# Substitutions in a minibinder against a WYL domain-containing protein

The target is a WYL domain-containing protein from a marine sediment metagenome.

Target sequence: MKLYNIASSLILEVASRNDIMDGMHQRRIMELYYDDDEDPGGKGRRWIQMYCYGISKAGNDVVRVYQVGGDTKTIQPGWKLFRVDRMNNLRKLSGTFDESKPLFNPNGDKDMINIHYITQFDN

Starting binder: MSRSEVPHMTEKEAEKFVKSVFKGNSGSPEELKYAKLLYKEYKAGNLTIKQLVYQVLRVRRKLRERRAQ

All structures and binding changes described here are computed predictions, not laboratory measurements.

1. Consider p.Leu47Tyr, in a binder loop. The starting design has no reliable placement on the target, so Leu47 has no assignable contacts. The substitution is predicted to worsen binding. This candidate cannot be placed either, leaving the result unexplained, and the starting design remains the current lead.

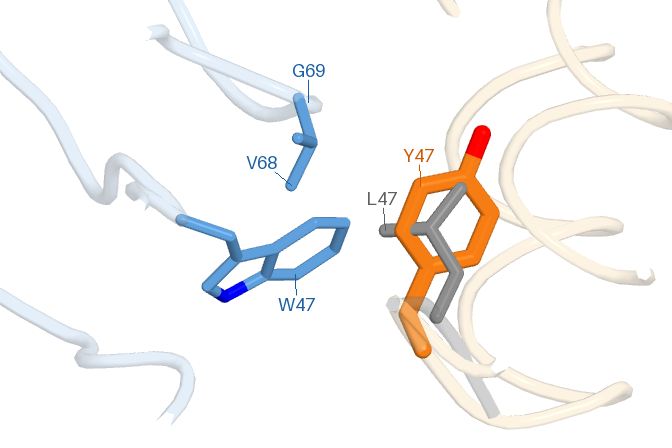
The p.Leu47Tyr site with target Trp47, Val68 and Gly69; close-ups show the old side chain in gray, the new one in orange and target residues in blue. Each close-up shows one of several predicted models, with close polar atoms joined by dashes; some don't hold up in repeat predictions, and the text doesn't count them.

2. p.Tyr34Val alters helix 2, where the tyrosine's contacts are likewise unknown. It may render the binder more potent in predicted binding, and the candidate becomes the current lead. A defined complex emerges, with Val34 against target Ile75 and Gln76. Valine plausibly suits the nonpolar Ile75, but without an earlier placement the cause is uncertain.

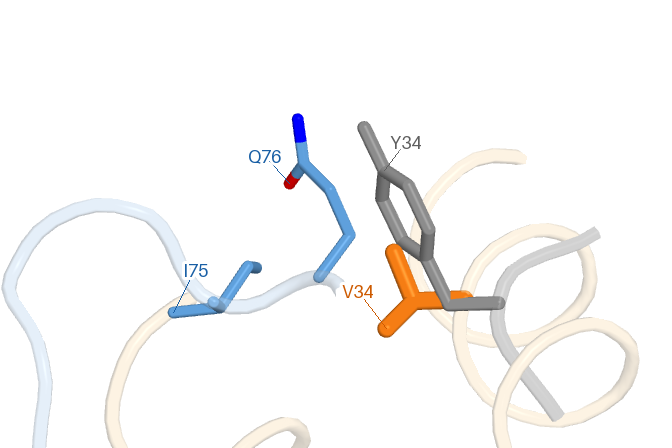
The p.Tyr34Val site with target Ile75 and Gln76.

3. p.Arg58His replaces a helix 3 arginine that rests against target Asp71 and forms a salt bridge with it. Following this change, the binder is predicted to bind more strongly, and His58 is carried forward. It still touches Asp71 but trades the salt bridge for a hydrogen bond to the backbone of target Thr72. A compact, less flexible polar side chain may fit this loop better.

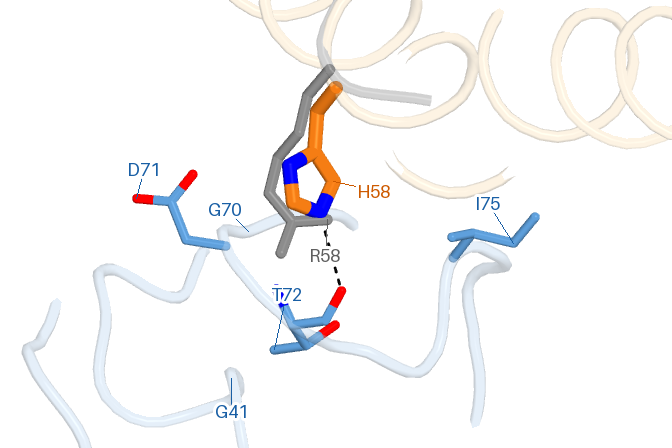
The p.Arg58His site with target Gly41, Gly70, Asp71, Thr72 and Ile75.

4. p.Gln51Arg + p.His58Tyr changes two helix 3 residues: Gln51 lies against target Trp47, and His58 engages target Asp71 and Thr72. The modelled binding is far looser than that of the current lead, and the pair is dropped. No dependable complex remains. Tyrosine may be too long to reproduce the histidine's hydrogen bond, or arginine may fit poorly beside Trp47; the effects cannot be separated.

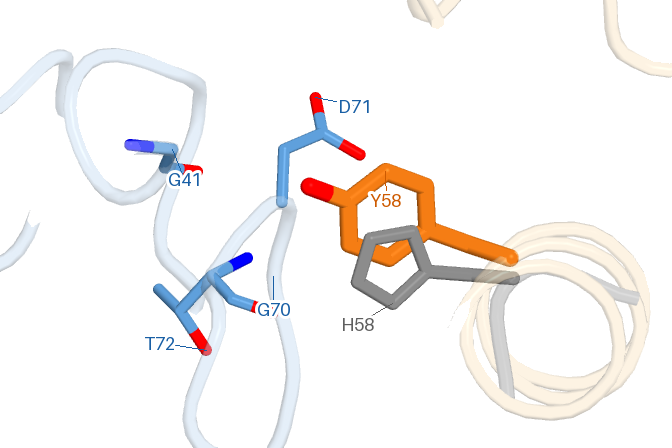
The p.His58Tyr site, with the variant overlaid on the earlier design's pose, beside target Gly41, Gly70, Asp71 and Thr72.

5. p.Leu47Met returns to the binder loop, where leucine now sits against target Trp47 and Val68. After this substitution, the binder is expected to show a large loss in affinity, so leucine stays. Methionine keeps the Val68 contact but loses Trp47. Branched leucine seems to span these two nonpolar side chains in a way that a flexible, unbranched chain does not.

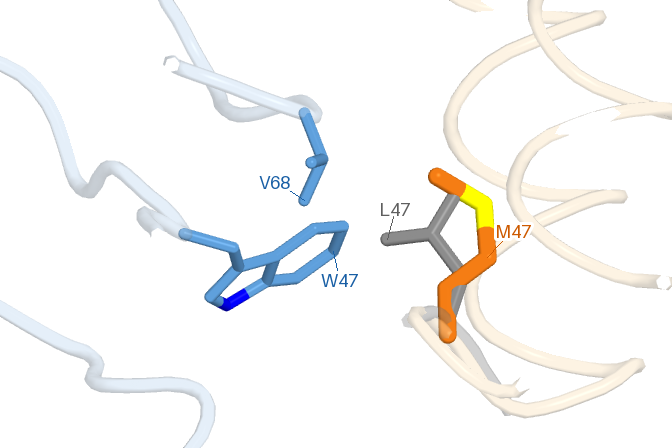
The p.Leu47Met site with target Trp47 and Val68.

6. Consider p.Leu47Trp + p.Gln55Asn. Binder Leu47 touches target Trp47 and Val68, while Gln55, in helix 3, lies over target Gly69 and Gly70 and hydrogen-bonds to the Gly70 backbone. The pair is predicted to worsen binding greatly and is discarded. The binder's position becomes uncertain. Tryptophan may crowd the leucine site, and the shorter asparagine may misplace its amide, but neither is tested alone.

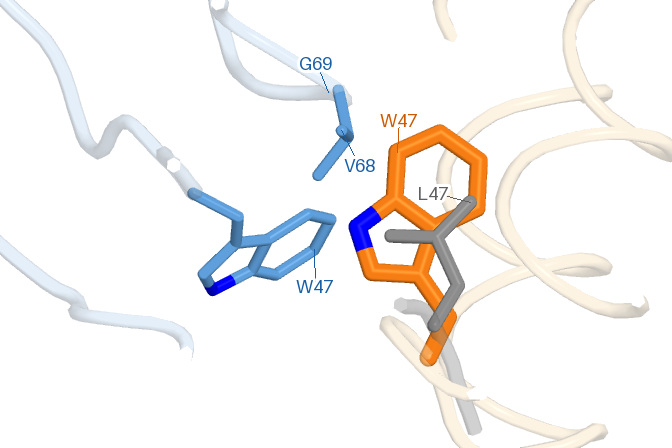
The p.Leu47Trp site, with the variant overlaid on the earlier design's pose, beside target Trp47, Val68 and Gly69.

7. p.Gly45Ser + p.Gln55Ile replaces a loop glycine that grazes target Ile29, Gly95 and Thr96, along with the glutamine bonded to target Gly70. The pair may render the binder far less potent in predicted binding, and is not kept. Again, no reliable complex forms. Isoleucine's side chain cannot hydrogen-bond, and serine may restrict a loop conformation that glycine allows; either could contribute.

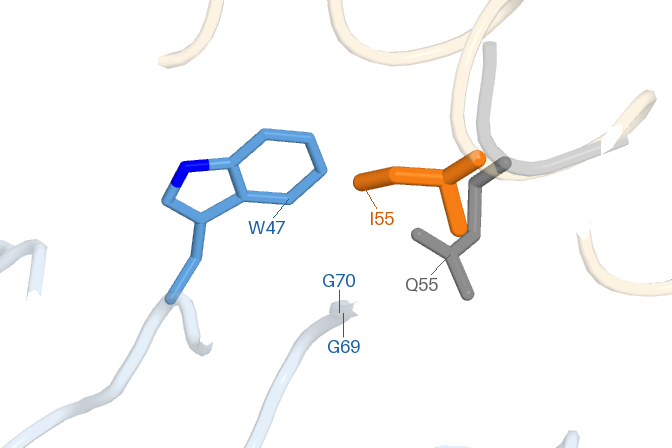
The p.Gln55Ile site, with the variant overlaid on the earlier design's pose, beside target Trp47, Gly69 and Gly70.

8. p.Leu37Gln + p.Glu41Met alters helix 2. Leu37 touches target Pro77; Glu41 touches target Val68 and Pro77 and forms a salt bridge with target Lys101. Following these changes, the binder is predicted to bind much more weakly, and the current lead stands. The candidate lacks a settled placement. It puts a polar group at a nonpolar contact and removes the charge facing Lys101, and either change could be responsible.

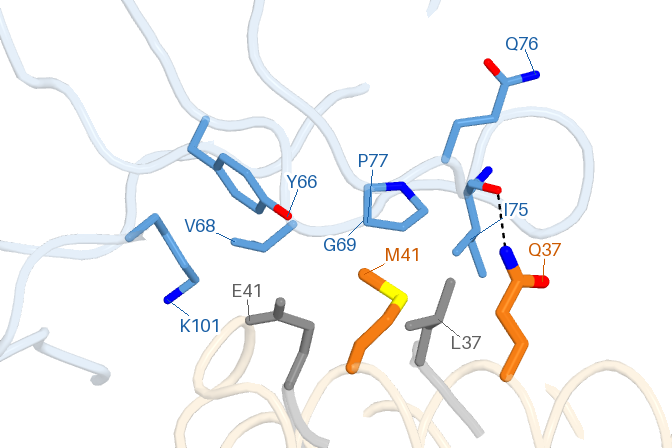
The p.Leu37Gln + p.Glu41Met sites with target Tyr66, Val68, Gly69, Ile75, Gln76, Pro77 and Lys101.

9. p.Leu38Tyr replaces a helix 2 leucine whose only partner is target Pro77. This candidate is modelled to bind far more tightly and becomes the current lead. Tyr38 reaches target Val68, Gly69, Ile75, Gln76 and Pro77 and hydrogen-bonds to the Ile75 backbone, while binder Leu37 gains contact with Gln76. The ring probably fills space that leucine left open, with its hydroxyl well suited to the exposed backbone.

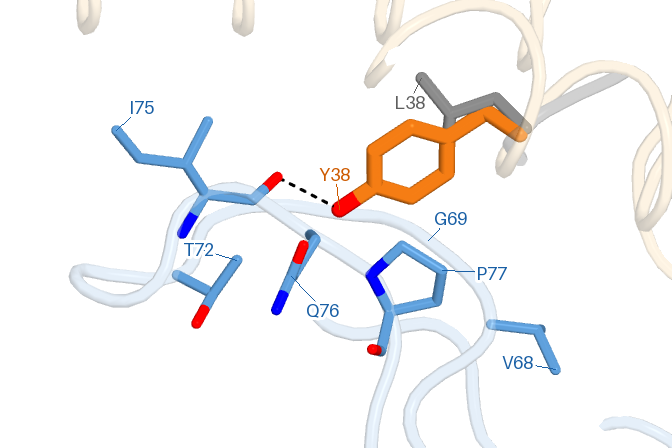
The p.Leu38Tyr site with target Val68, Gly69, Thr72, Ile75, Gln76 and Pro77.

10. p.Gln55Thr shortens the residue lying over target Gly69 and Gly70. After this substitution, the binder is expected to show roughly equal affinity, and the current lead is unchanged. Threonine keeps the Gly69 contact and the Gly70 backbone bond but no longer packs against Gly70. Binder Val34 loses target Gln76, whereas binder Leu47 gains target Gly69 and binder Arg66 reaches target Ile75 and the Lys73 backbone. These shifts may offset one another.

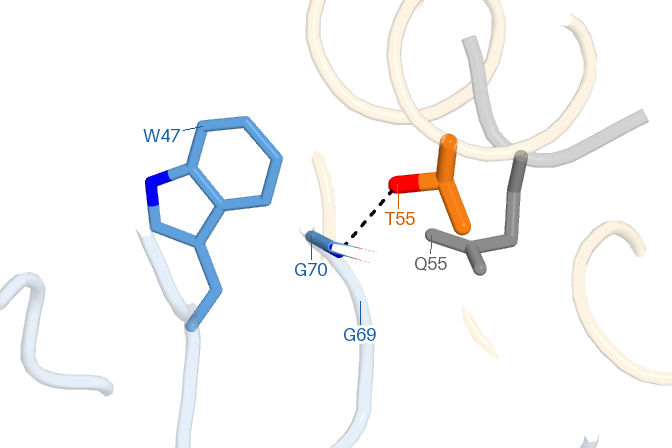
The p.Gln55Thr site with target Trp47, Gly69 and Gly70.

11. Consider p.His8Asn, at a binder loop position with no lasting target contact. It is predicted to leave binding essentially alone and is not adopted. Asparagine also stays clear of the target, which probably explains the indifference.

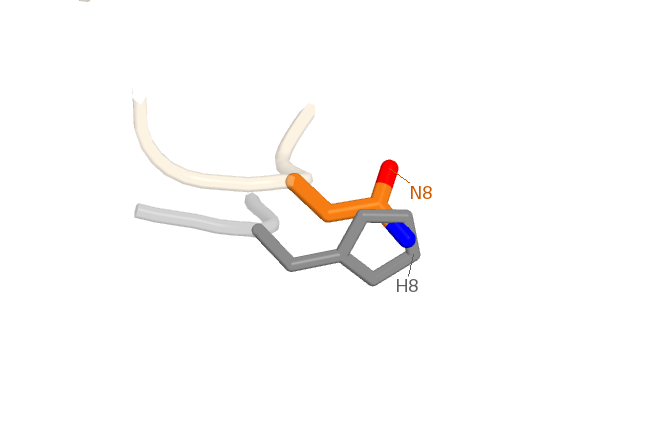
The p.His8Asn site, with no target residue close enough to be drawn.

12. p.Ser4Ala removes the hydroxyl from a loop residue that only brushes target Arg45. It may leave the binder about equally potent in predicted binding, and serine is retained. Alanine makes the same marginal contact, suggesting that the hydroxyl contributes little.

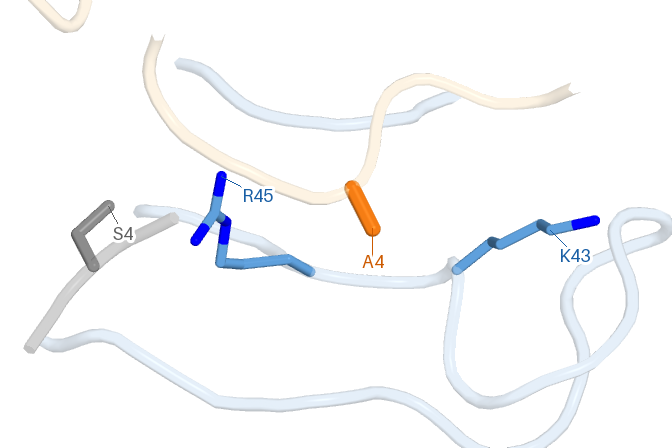
The p.Ser4Ala site, with the old binder overlaid on the new pose, beside target Lys43 and Arg45.

13. p.Val34Tyr + p.Leu37Met restores the original tyrosine and changes a helix 2 neighbor. Val34 touches target Ile75 and Gln76, and Leu37 touches target Gln76 and Pro77. Following these changes, the binder is predicted to bind about as strongly as before, and neither is carried forward. Tyr34 has the same partners as valine, while Met37 keeps only Pro77. Both positions may tolerate some variation, although opposing effects could cancel.

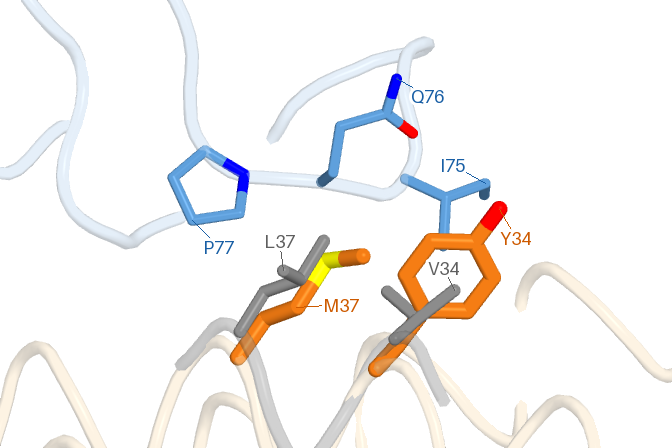
The p.Val34Tyr + p.Leu37Met sites with target Ile75, Gln76 and Pro77.

14. p.Val34Tyr + p.Leu57Ala again replaces the valine beside target Ile75 and Gln76, and trims a helix 3 leucine that has no persistent target contact. The modelled binding is tighter, and this candidate becomes the current lead. Tyr34 keeps both partners, and Ala57 has none. Binder Leu37 loses target Gln76, while His58 leaves target Asp71, settles against Thr72 and hydrogen-bonds to the backbones of Thr74 and Ile75. This rearrangement may underlie the gain, but neither substitution can be credited alone.

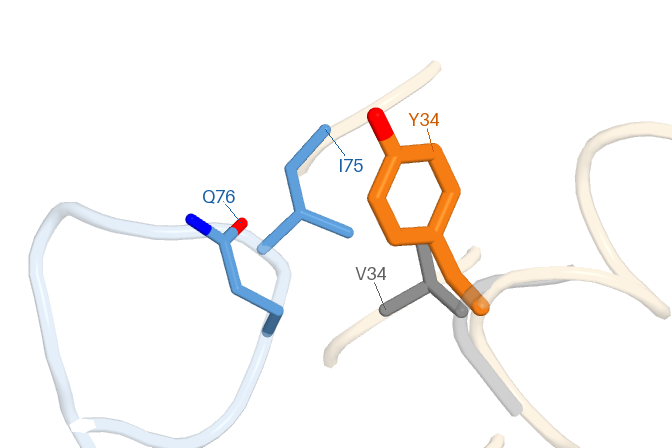
The p.Val34Tyr site with target Ile75 and Gln76.

15. p.Gln55Thr recurs on the updated lead, where glutamine still covers target Gly69 and Gly70 and bonds to the Gly70 backbone. After this substitution, the binder is expected to show a loss in affinity, so Gln55 stays. Threonine's own contacts match those in candidate 10, and binder Leu47 again gains target Gly69. However, His58 returns to target Asp71, hydrogen-bonding to it and giving up its Thr72 contact and its bonds to Thr74 and Ile75. Threonine's cost may arise from disrupting an arrangement that the earlier lead lacked.

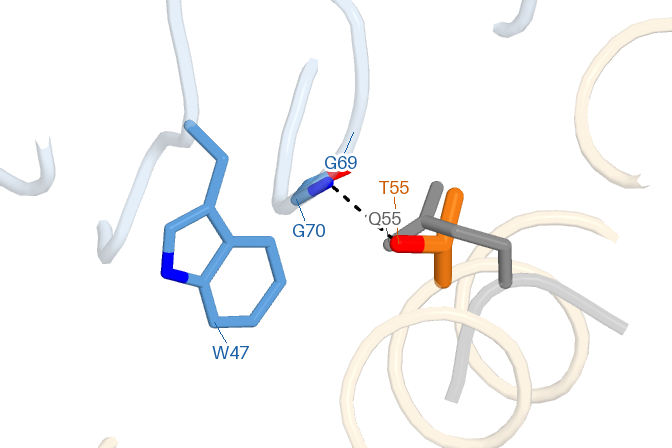
The p.Gln55Thr site with target Trp47, Gly69 and Gly70.

16. Consider p.Tyr54His, in helix 3, where tyrosine lies against target Trp47, Gly70 and Asp71 and hydrogen-bonds to Asp71. It is predicted to leave binding much the same, and tyrosine is kept. Histidine preserves the Trp47 and Gly70 contacts and the hydrogen bond, though it no longer packs against Asp71, and binder Val6 loses target Trp47. Either polar aromatic ring appears adequate.

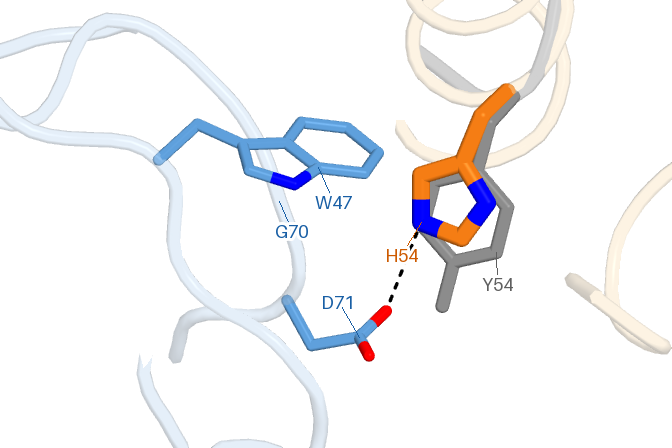
The p.Tyr54His site with target Trp47, Gly70 and Asp71.

17. p.Leu63Ala shortens a helix 3 residue that rests on target Ile75. It may render the binder less potent in predicted binding, and is not kept. Alanine scarcely reaches Ile75, and His58 loses its bond to that residue's backbone. Binder Arg66 moves against Ile75 but apparently cannot replace leucine's hydrophobic cover.

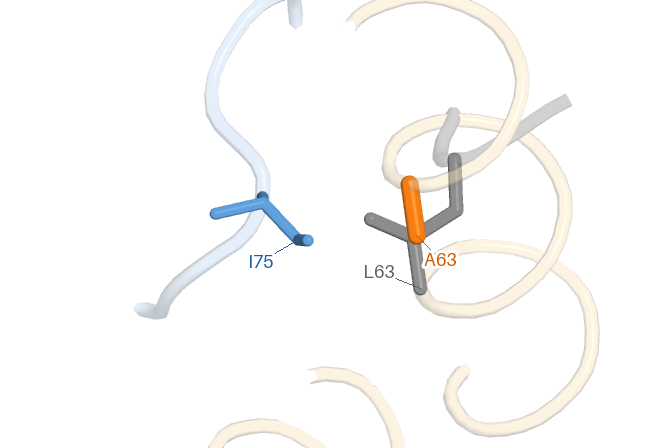
The p.Leu63Ala site with target Ile75.

18. p.Lys23Ser + p.Gln55Thr changes a helix 1 lysine with no regular target partner, together with the glutamine over target Gly69 and Gly70. Following these changes, the binder is predicted to bind more weakly, and the current lead stands. Ser23 also has no regular partner, and Thr55 behaves as before. Binder Leu47 gains target Gly69, and His58 again trades its bonds to target Thr74 and Ile75 for Asp71. Binder Lys62 loses its bond to the target Thr72 backbone. The resemblance to candidate 15 suggests that threonine accounts for much of the loss.

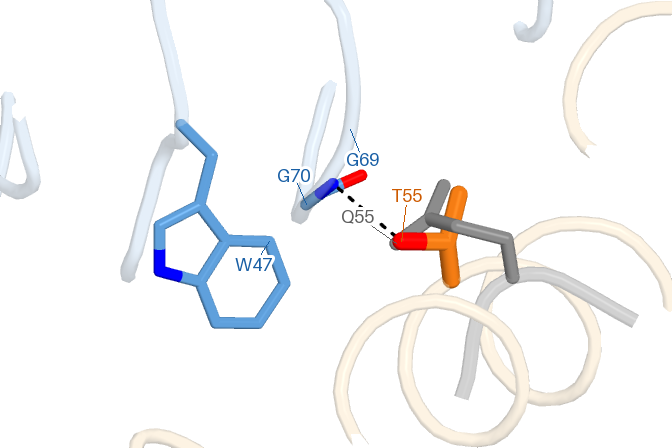
The p.Gln55Thr site with target Trp47, Gly69 and Gly70.

Candidate 14 is the best design overall, with a confidently modelled interface and far better predicted binding than the start. Because position 34 returns to tyrosine, its net change is p.Leu38Tyr + p.Leu57Ala + p.Arg58His.

Final binder: MSRSEVPHMTEKEAEKFVKSVFKGNSGSPEELKYAKLYYKEYKAGNLTIKQLVYQVAHVRRKLRERRAQ

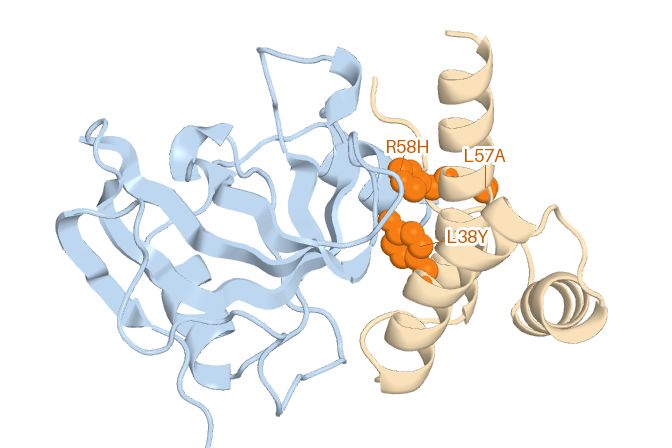
The final complex, with the target in pale blue, the binder in pale orange and side chains that differ from the start as orange spheres.

The predictions favor a binder that combines nonpolar packing with hydrogen bonds to the backbone of the target's Gly70–Pro77 loop. The clearest preference is tyrosine at binder position 38, which in the final design covers target Val68 and Ile75–Pro77 and bonds to the Ile75 and Gln76 backbones. Histidine at 58 is favored over arginine, and glutamine at 55 bonds to target Gly70 while apparently helping His58 stay on the backbone. Binder Lys62 adds a bond to target Thr72.

For packing, the predictions favor leucine at binder position 47, against target Trp47 and Val68, and leucine at 63, which joins Tyr34 and Val59 around target Ile75. Position 54 accepts tyrosine or histidine, both bonding to target Asp71. A nonpolar residue at 37 and Glu41, paired with target Lys101, are prudent to keep, although the evidence comes from changing them together.

The changes to avoid, on these predictions, are methionine or aromatic rings at binder position 47, alanine at 63 and threonine at 55 in the final background. Asparagine or isoleucine at 55, serine at 45, arginine at 51 and tyrosine at 58 are suspect but appear only in paired substitutions. The changes tried at peripheral positions 4 and 8 make little difference.